# Nanobody mutations at the interface with a MarR-type helix-turn-helix protein

The target was an HTH marR-type domain-containing protein from an unclassified Novosphingobium, possibly a single domain of it: MFGEPAWDMLLELFVMRMQGSRVRIKNACIAASVPATTALRWIGLLEEHGLIIRSDDTVDHRVRWIELTDQAFHTMYDLLLEQALNDRAAAAADEPGERARSSAGGRR

The starting binder was a 124-residue nanobody (VHH): QVQLQESGGGLVQAGGSLRLSCTVSGRISSRSAMGWFRQAAGKGREFVAAMRWGGSLGYHTDSVKGRFTISKDSAKNTMYLQMNSLKPEDTAVYYCAHKEGPFPFLIPELYDNWGQGTQVTVSS

Predicted structure:
Amino acid sequence: MFGEPAWDMLLELFVMRMQGSRVRIKNACIAASVPATTALRWIGLLEEHGLIIRSDDTVDHRVRWIELTDQAFHTMYDLLLEQALNDRAAAAADEPGERARSSAGGRR
Amino acid sequence: QVQLQESGGGLVQAGGSLRLSCTVSGRISSRSAMGWFRQAAGKGREFVAAMRWGGSLGYHTDSVKGRFTISKDSAKNTMYLQMNSLKPEDTAVYYCAHKEGPFPFLIPELYDNWGQGTQVTVSS
Repeated sequence: MFGEPAWDMLLELFVMRMQGSRVRIKNACIAASVPATTALRWIGLLEEHGLIIRSDDTVDHRVRWIELTDQAFHTMYDLLLEQALNDRAAAAADEPGERARSSAGGRR
Repeated sequence: QVQLQESGGGLVQAGGSLRLSCTVSGRISSRSAMGWFRQAAGKGREFVAAMRWGGSLGYHTDSVKGRFTISKDSAKNTMYLQMNSLKPEDTAVYYCAHKEGPFPFLIPELYDNWGQGTQVTVSS
């Protein structure tokens, strides 16, 4: 299946948190690119496992917010950093000679 | 069509060690996640450890940190779980699993492919 909807949703929440913004549940469902009922089911699983929290808006109670927990945010930060470092190491490995140096997402 | 097969389970005394292997048939994207789960009798599947297939960083549940280490050998298309200082409460069927996305790791319902399981029994 193209993309993983849970990952796509979490990535949107990550990006928005980096920008200092909260996300409405409706918009998180759109980011998942699946039917809303499927997206809501995954929101339930993510919340059950402590990866997101939901809250009501203090002014308009029809608005529901969704955001990463601190634990999920920091884990995603580490994963994305490792991925970026591995991508740079893979590009460098096109040069002559093997690099055996990605021991902690190394820079070679 | 990813297929997974665990091996390396068995009976071991408390304090002992085992290394589980998960041999992968088929192609796995470097951005995929691979994980180990375990299921004790009468319980659900519990997250043990995971890593992104293209990465080197292992993520472990708190109860196994410092004792278990996930790793992989990309040339052999094999993932490992080194299990040290085993305790009777580690007794379970251990499964390897694969999902396309790199995260989250701990939710079994999000994993698409599962091995058959290998029994680990730790005697006191």

The site was mostly helical. The nanobody's CDR3 loop covered a largely hydrophobic target surface that included Ala6, Trp7, Leu10, Leu45, Leu46, His49, Leu51, Thr75, Met76 and Leu79, with Glu4 at its edge. CDR1 and CDR2 met the target helix running from Thr75 to Asp87, including Glu82 and Gln83.

All structures were computed, and every effect reported here rests on a model's assessment of the interface rather than on measurement. Each design was made from, and compared with, the best design up to that point, called the baseline. All mutations were in the nanobody, whose residues are numbered sequentially rather than by an antibody scheme.

Design 1. Leu57Arg, in CDR2, ranked about level with the baseline and was not kept. Leu57 had made a backbone hydrogen bond to target Glu82, whereas arginine formed a salt bridge with target Asp78. One polar contact may simply have compensated for the other.

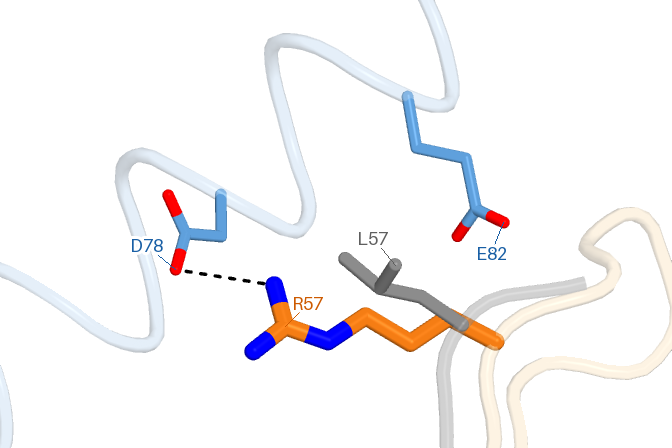
Leu57Arg beside target Asp78 and Glu82, with the old side chain gray, the new one orange and target residues blue, as in all close-ups. Throughout, dashed lines are the polar contacts of just the one model drawn; a bond that most other predictions lack is treated as absent in the text.

Design 2. Phe103Leu, in CDR3, ranked far worse. The phenylalanine had nestled among target Trp7, Leu10, Thr75, Met76 and Leu79; with leucine, the nanobody could not be placed reliably. Hydrophobicity alone appeared insufficient, suggesting that this pocket needed the size and flat shape of the ring.

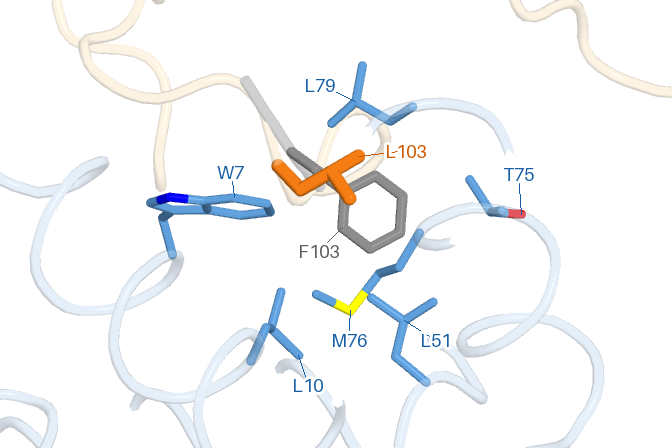
Phe103Leu with target Trp7, Leu10, Leu51, Thr75, Met76 and Leu79.

Design 3. Pro102Arg, in CDR3, caused a large predicted loss. Proline had rested against target Trp7, and the mutant gave no dependable model of the complex. A long, charged side chain may have fitted poorly here, or the loop may have relied on proline's rigidity to position neighboring Phe103.

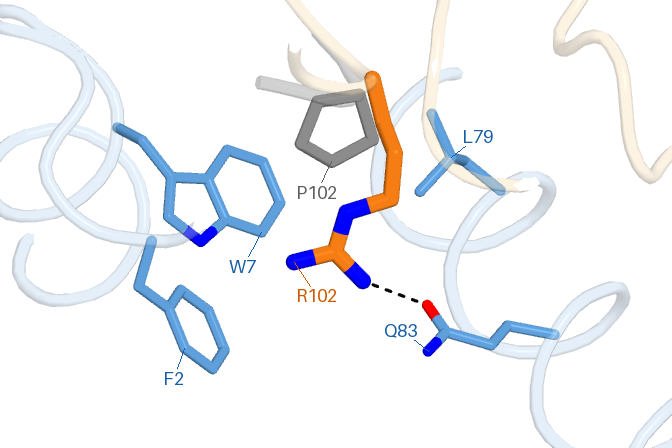
Pro102Arg with target Phe2, Trp7, Leu79 and Gln83.

Design 4. Leu106Ser, in CDR3, ranked better and became the baseline. Leucine had leaned on target His49, which serine only grazed. The contacts did not explain the gain, although a small polar residue may suit a position at the rim of the interface.

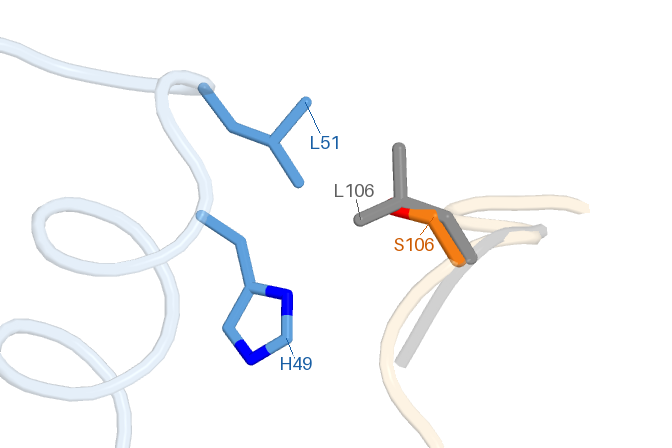
Leu106Ser near target His49 and Leu51.

Design 5. With Leu57Pro, the modelled interaction got weaker. The backbone hydrogen bond and side-chain contact with target Glu82 disappeared, and nothing replaced them at this position, although nanobody Phe103 gained contact with target Leu51. Proline has no amide hydrogen to donate and restricts the backbone, either of which could have disturbed CDR2.

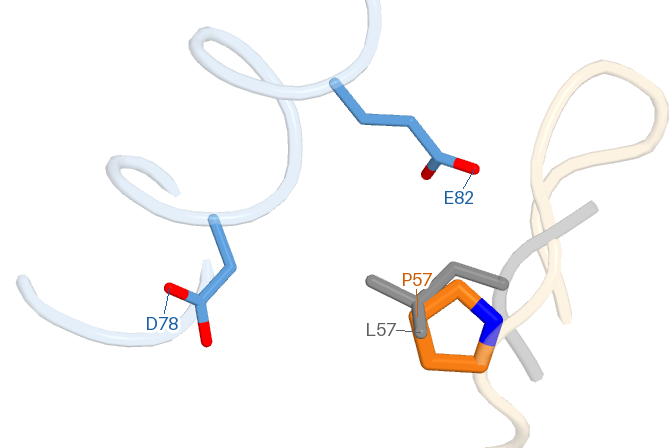
Leu57Pro near target Asp78 and Glu82.

Design 6. Leu110Tyr, in CDR3, ranked worse. Leucine had touched target Ala6 and Trp42. Tyrosine left Ala6, lay against Trp42, Leu45 and Leu46, and hydrogen-bonded to the Trp42 backbone. Nanobody Phe103 reached target Leu51, while Pro104 exchanged target Leu10 for Leu46. The rigid ring may have won its new contacts by displacing the loop.

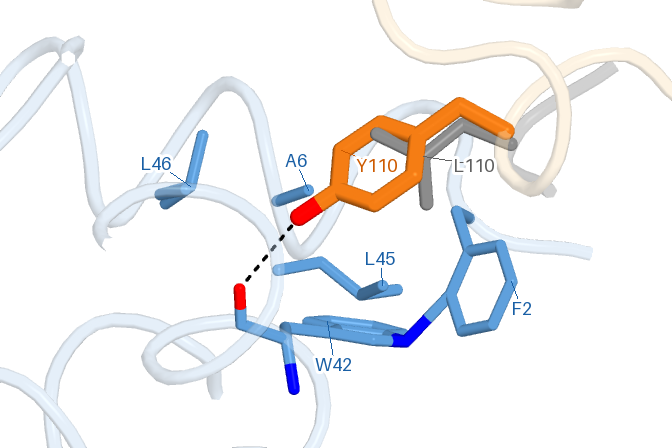
Leu110Tyr with target Phe2, Ala6, Trp42, Leu45 and Leu46.

Design 7. Ile107Phe, in CDR3, produced a large predicted loss. Phenylalanine retained isoleucine's contacts with target Leu46, His49 and Leu51 and added Trp42 and Leu45, while nanobody Phe103 again reached Leu51. However, nanobody Leu57 lost its backbone bond to target Glu82, and Glu109 separated from target Leu45. Such a distant change in CDR2 suggested that the extra bulk had shifted the whole nanobody.

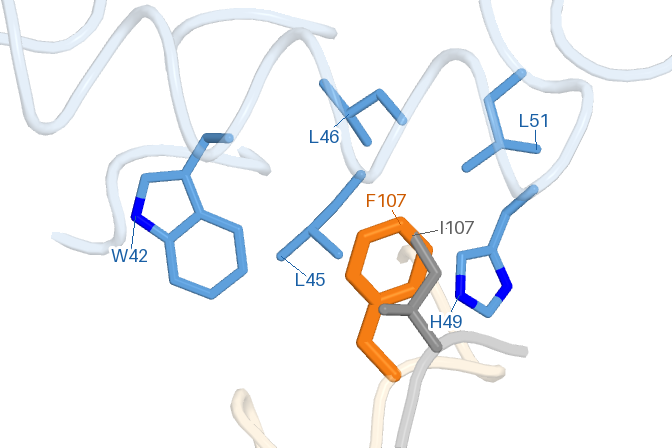
Ile107Phe with target Trp42, Leu45, Leu46, His49 and Leu51.

Design 8. Ser56Lys, in CDR2, left the ranking essentially unchanged and was not adopted. Lysine preserved the backbone hydrogen bond to target Glu82 but lost serine's additional bond to that residue, and it formed no salt bridge. The side chain seemed to matter little here.

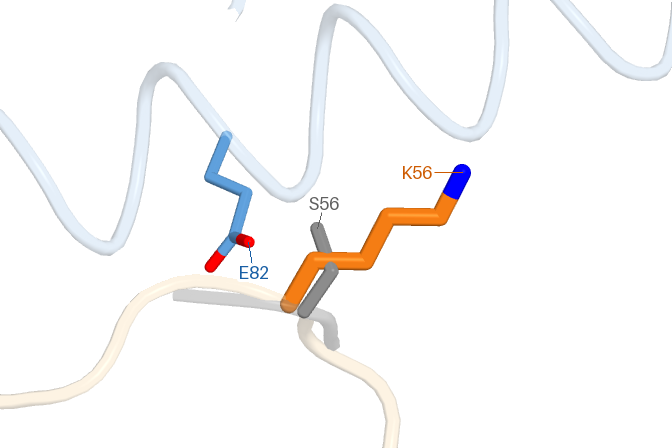
Ser56Lys beside target Glu82.

Design 9. Glu100Arg, in CDR3, gave a predicted gain and was carried forward. The glutamate had had no consistent partner, whereas arginine brushed target Met1, Phe2 and Glu4. Nanobody Phe103 also gained target Leu51, but it had done so in lower-ranked designs too. The likelier explanation was electrostatic, since a positive charge had replaced a negative one near Glu4.

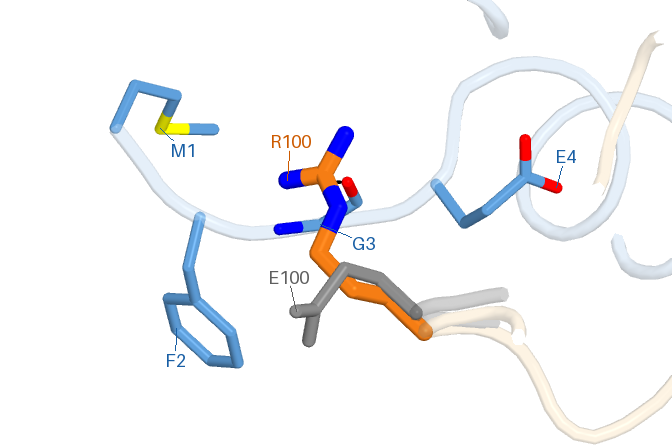
Glu100Arg near target Met1, Phe2, Gly3 and Glu4.

Design 10. Phe103Pro ranked far below the baseline. The ring had been seated among target Trp7, Leu10, Leu51, Thr75, Met76 and Leu79, and without it the binding arrangement was uncertain. Proline probably left the pocket unfilled and may also have distorted the loop.

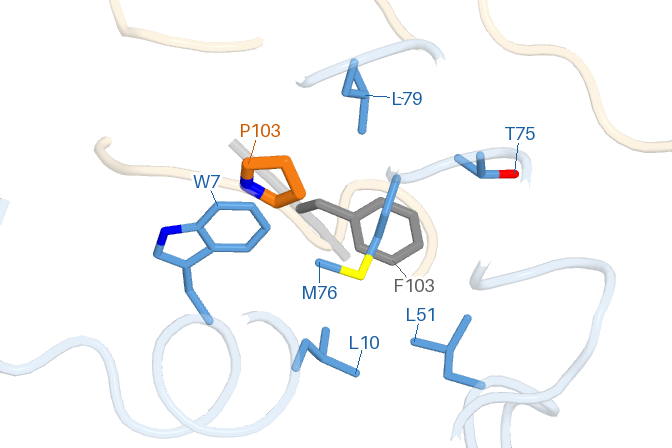
Phe103Pro with target Trp7, Leu10, Leu51, Thr75, Met76 and Leu79.

Design 11. Leu57Val/Phe103Gln made the modelled interaction much weaker. No trustworthy complex emerged, so neither the Leu57 contacts with target Glu82 nor the pocket contacts of Phe103 could be followed. A polar glutamine in that hydrophobic pocket was a plausible cause, given the other replacements of Phe103, but neither mutation was tested alone.

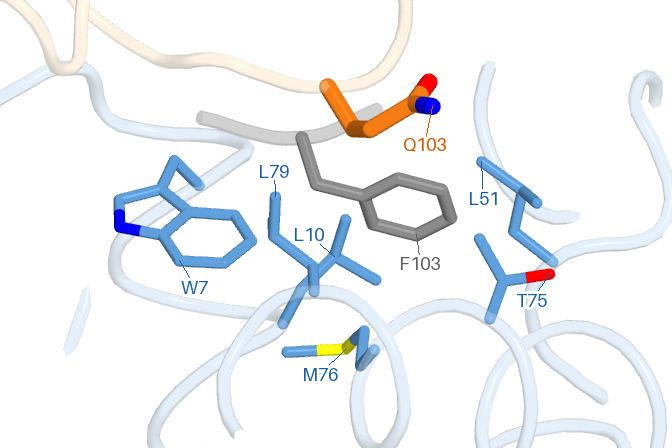
Phe103Gln with target Trp7, Leu10, Leu51, Thr75, Met76 and Leu79.

Design 12. Gly55Lys, in CDR2, ranked far worse. Glycine had made only glancing contact with target Glu82 and Asn86. Lysine pressed against Glu82, but nanobody Ser56 lost both hydrogen bonds to that residue, and Arg52 lost contact with target Gln83. Despite its complementary charge, the side chain apparently crowded a closely fitting turn.

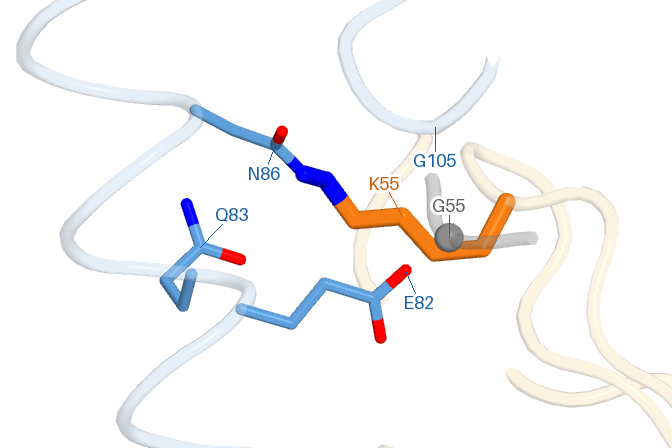
Gly55Lys near target Glu82, Gln83 and Asn86.

Design 13. Tyr59Trp, in CDR2, brought neither a predicted gain nor a loss, and the baseline stood. Both rings lay against target Thr75 and Leu79. Nanobody Lys99 gained a salt bridge with target Glu4, Pro102 replaced Phe103 against target Leu79, and Ser56 lost one hydrogen bond to target Glu82. These changes may have offset one another.

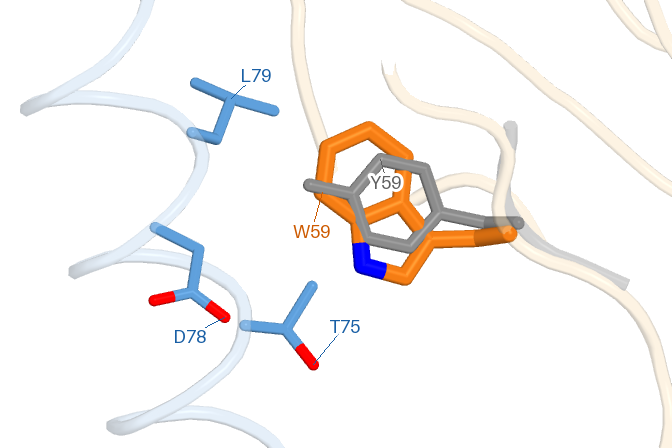
Tyr59Trp with target Thr75, Asp78 and Leu79.

Design 14. Leu57Ala ranked about the same as the baseline and was set aside. Alanine gave up leucine's side-chain contact with target Glu82 but kept the backbone hydrogen bond. Together with the arginine and proline results, this suggested that the backbone mattered more than side-chain size at position 57.

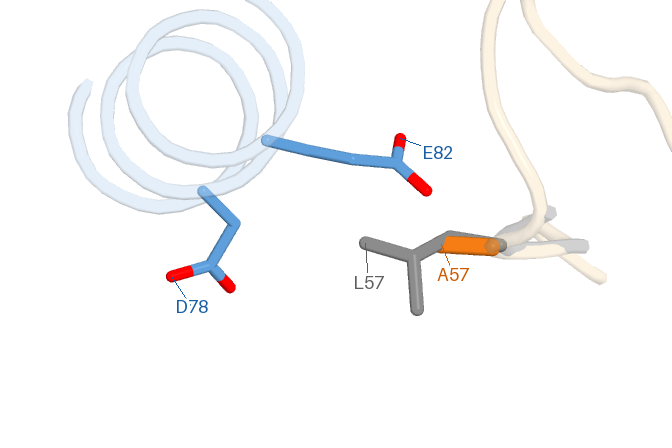
Leu57Ala near target Asp78 and Glu82.

Design 15. Gly55Gln led to a predicted loss. Where glycine had skimmed target Glu82 and Asn86, glutamine contacted Glu82 and hydrogen-bonded to the backbone of target Leu79. Nanobody Arg52 lost its salt bridge with Glu82, and Leu57 lost its side-chain contact there. As with lysine, a long side chain seemed to cost its neighbors more than it contributed.

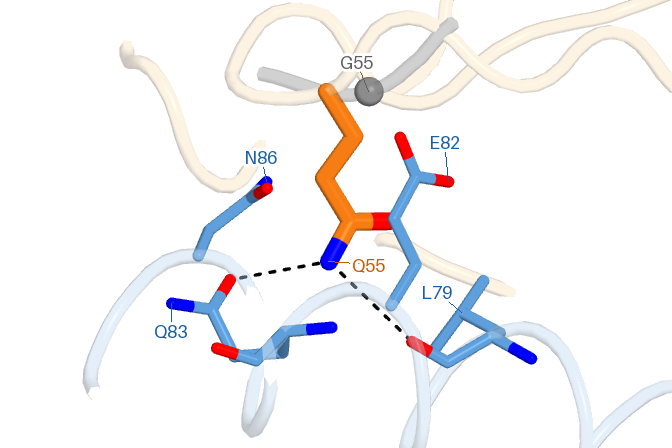
Gly55Gln with target Leu79, Glu82, Gln83 and Asn86.

Design 16. Arg31Glu, in CDR1, had no clear effect on the ranking and was not retained. Arginine had lain against target Gln83 and formed a salt bridge with target Asp87; glutamate kept only a faint contact with Gln83. That peripheral bridge probably contributed little, as is common for solvent-exposed charge pairs.

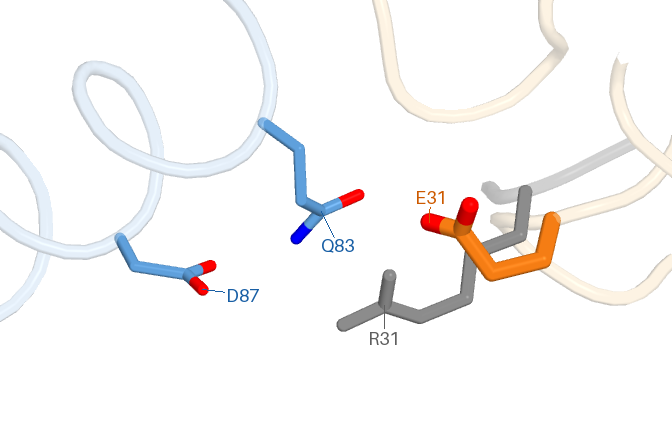
Arg31Glu near target Gln83 and Asp87.

Design 17. Tyr59Trp/Gly101Ser ranked better, and both mutations entered the baseline. Trp59 kept tyrosine's contacts with target Thr75 and Leu79. In CDR3, glycine had only just reached target Glu4, whereas Ser101 sat against target Trp7. The shifts at nanobody Ser56, Pro102 and Phe103 seen in design 13 recurred, and Glu109 lost target Leu45. Because Tyr59Trp alone had been neutral on the same baseline, the gain pointed to Gly101Ser, at least alongside Trp59. Serine may have filled a small gap or steadied the loop.

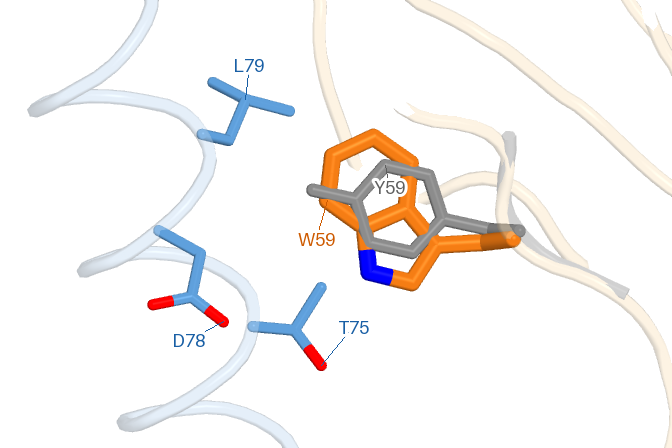
Tyr59Trp with target Thr75, Asp78 and Leu79.

Design 18. With Leu110Met, the modelled interaction got stronger, and the mutation was kept. Methionine preserved leucine's contacts with target Ala6 and Trp42 and extended to Leu45 and Leu46. Nanobody Pro104 gained target Leu46, and Glu109 regained target Leu45 as Ile107 left it. Unlike tyrosine on an earlier baseline, the flexible chain reached further without giving up Ala6 or the contact between Pro104 and target Leu10, which may explain the difference.

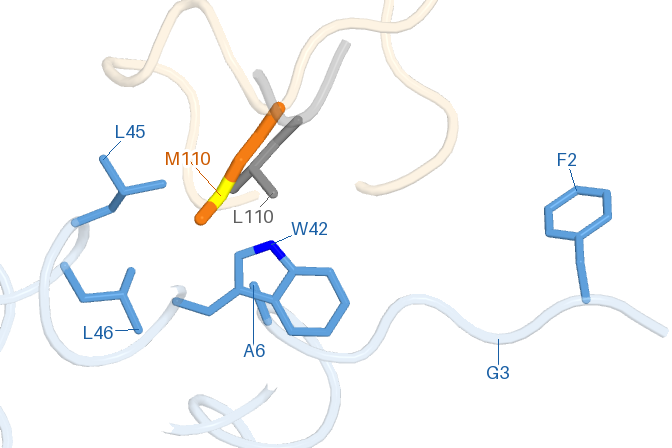
Leu110Met with target Phe2, Gly3, Ala6, Trp42, Leu45 and Leu46.

Design 18 was the best overall. It carried Tyr59Trp/Glu100Arg/Gly101Ser/Leu106Ser/Leu110Met, ranked far better than the starting nanobody and had a confidently predicted interface.

Its sequence was: QVQLQESGGGLVQAGGSLRLSCTVSGRISSRSAMGWFRQAAGKGREFVAAMRWGGSLGWHTDSVKGRFTISKDSAKNTMYLQMNSLKPEDTAVYYCAHKRSPFPFSIPEMYDNWGQGTQVTVSS

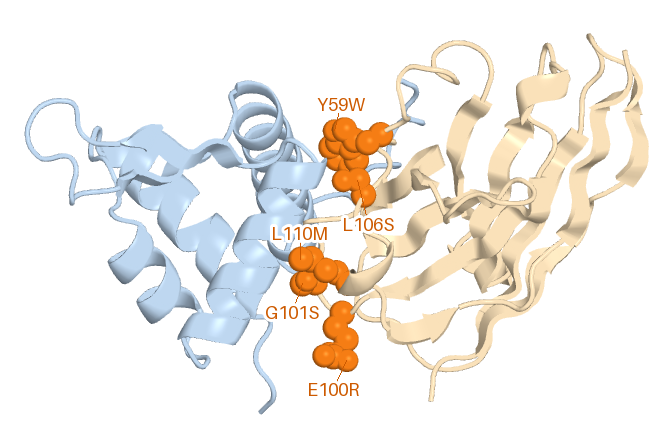
The final complex, with the target pale blue, the nanobody pale orange and the side chains that differ from the start shown as orange spheres.

Against this target, the predictions favored a hydrophobic CDR3 core centered on Phe103, which finally sat among target Trp7, Leu10, Leu51, Ala72, Thr75 and Met76. Nanobody Pro102, Pro104 and Phe105 surrounded it. Along the target helix bearing Trp42 to His49, aliphatic side chains were preferred, with isoleucine at nanobody position 107 and methionine at 110, while serine sufficed at 106.

Near target Glu4, the predictions favored arginine at nanobody position 100 and serine at 101, which in the final model gave Glu4 a salt bridge and a hydrogen bond, respectively. Nanobody Asp112 also lay near Glu4, a possible repulsion that went untested. In CDR2, they favored glycine at 55, which appeared to leave room for the Arg52 salt bridge and the backbone bonds from 56 and 57 to target Glu82. Tyrosine and tryptophan both suited 59, and positions 31, 56 and 57 tolerated some variation.

The changes to avoid, by the same predictions, were replacement of Phe103, arginine at 102, proline at 57, long side chains at 55 and aromatic rings at 107 or 110. Several of these added local contacts yet ranked worse, apparently because they disturbed contacts elsewhere.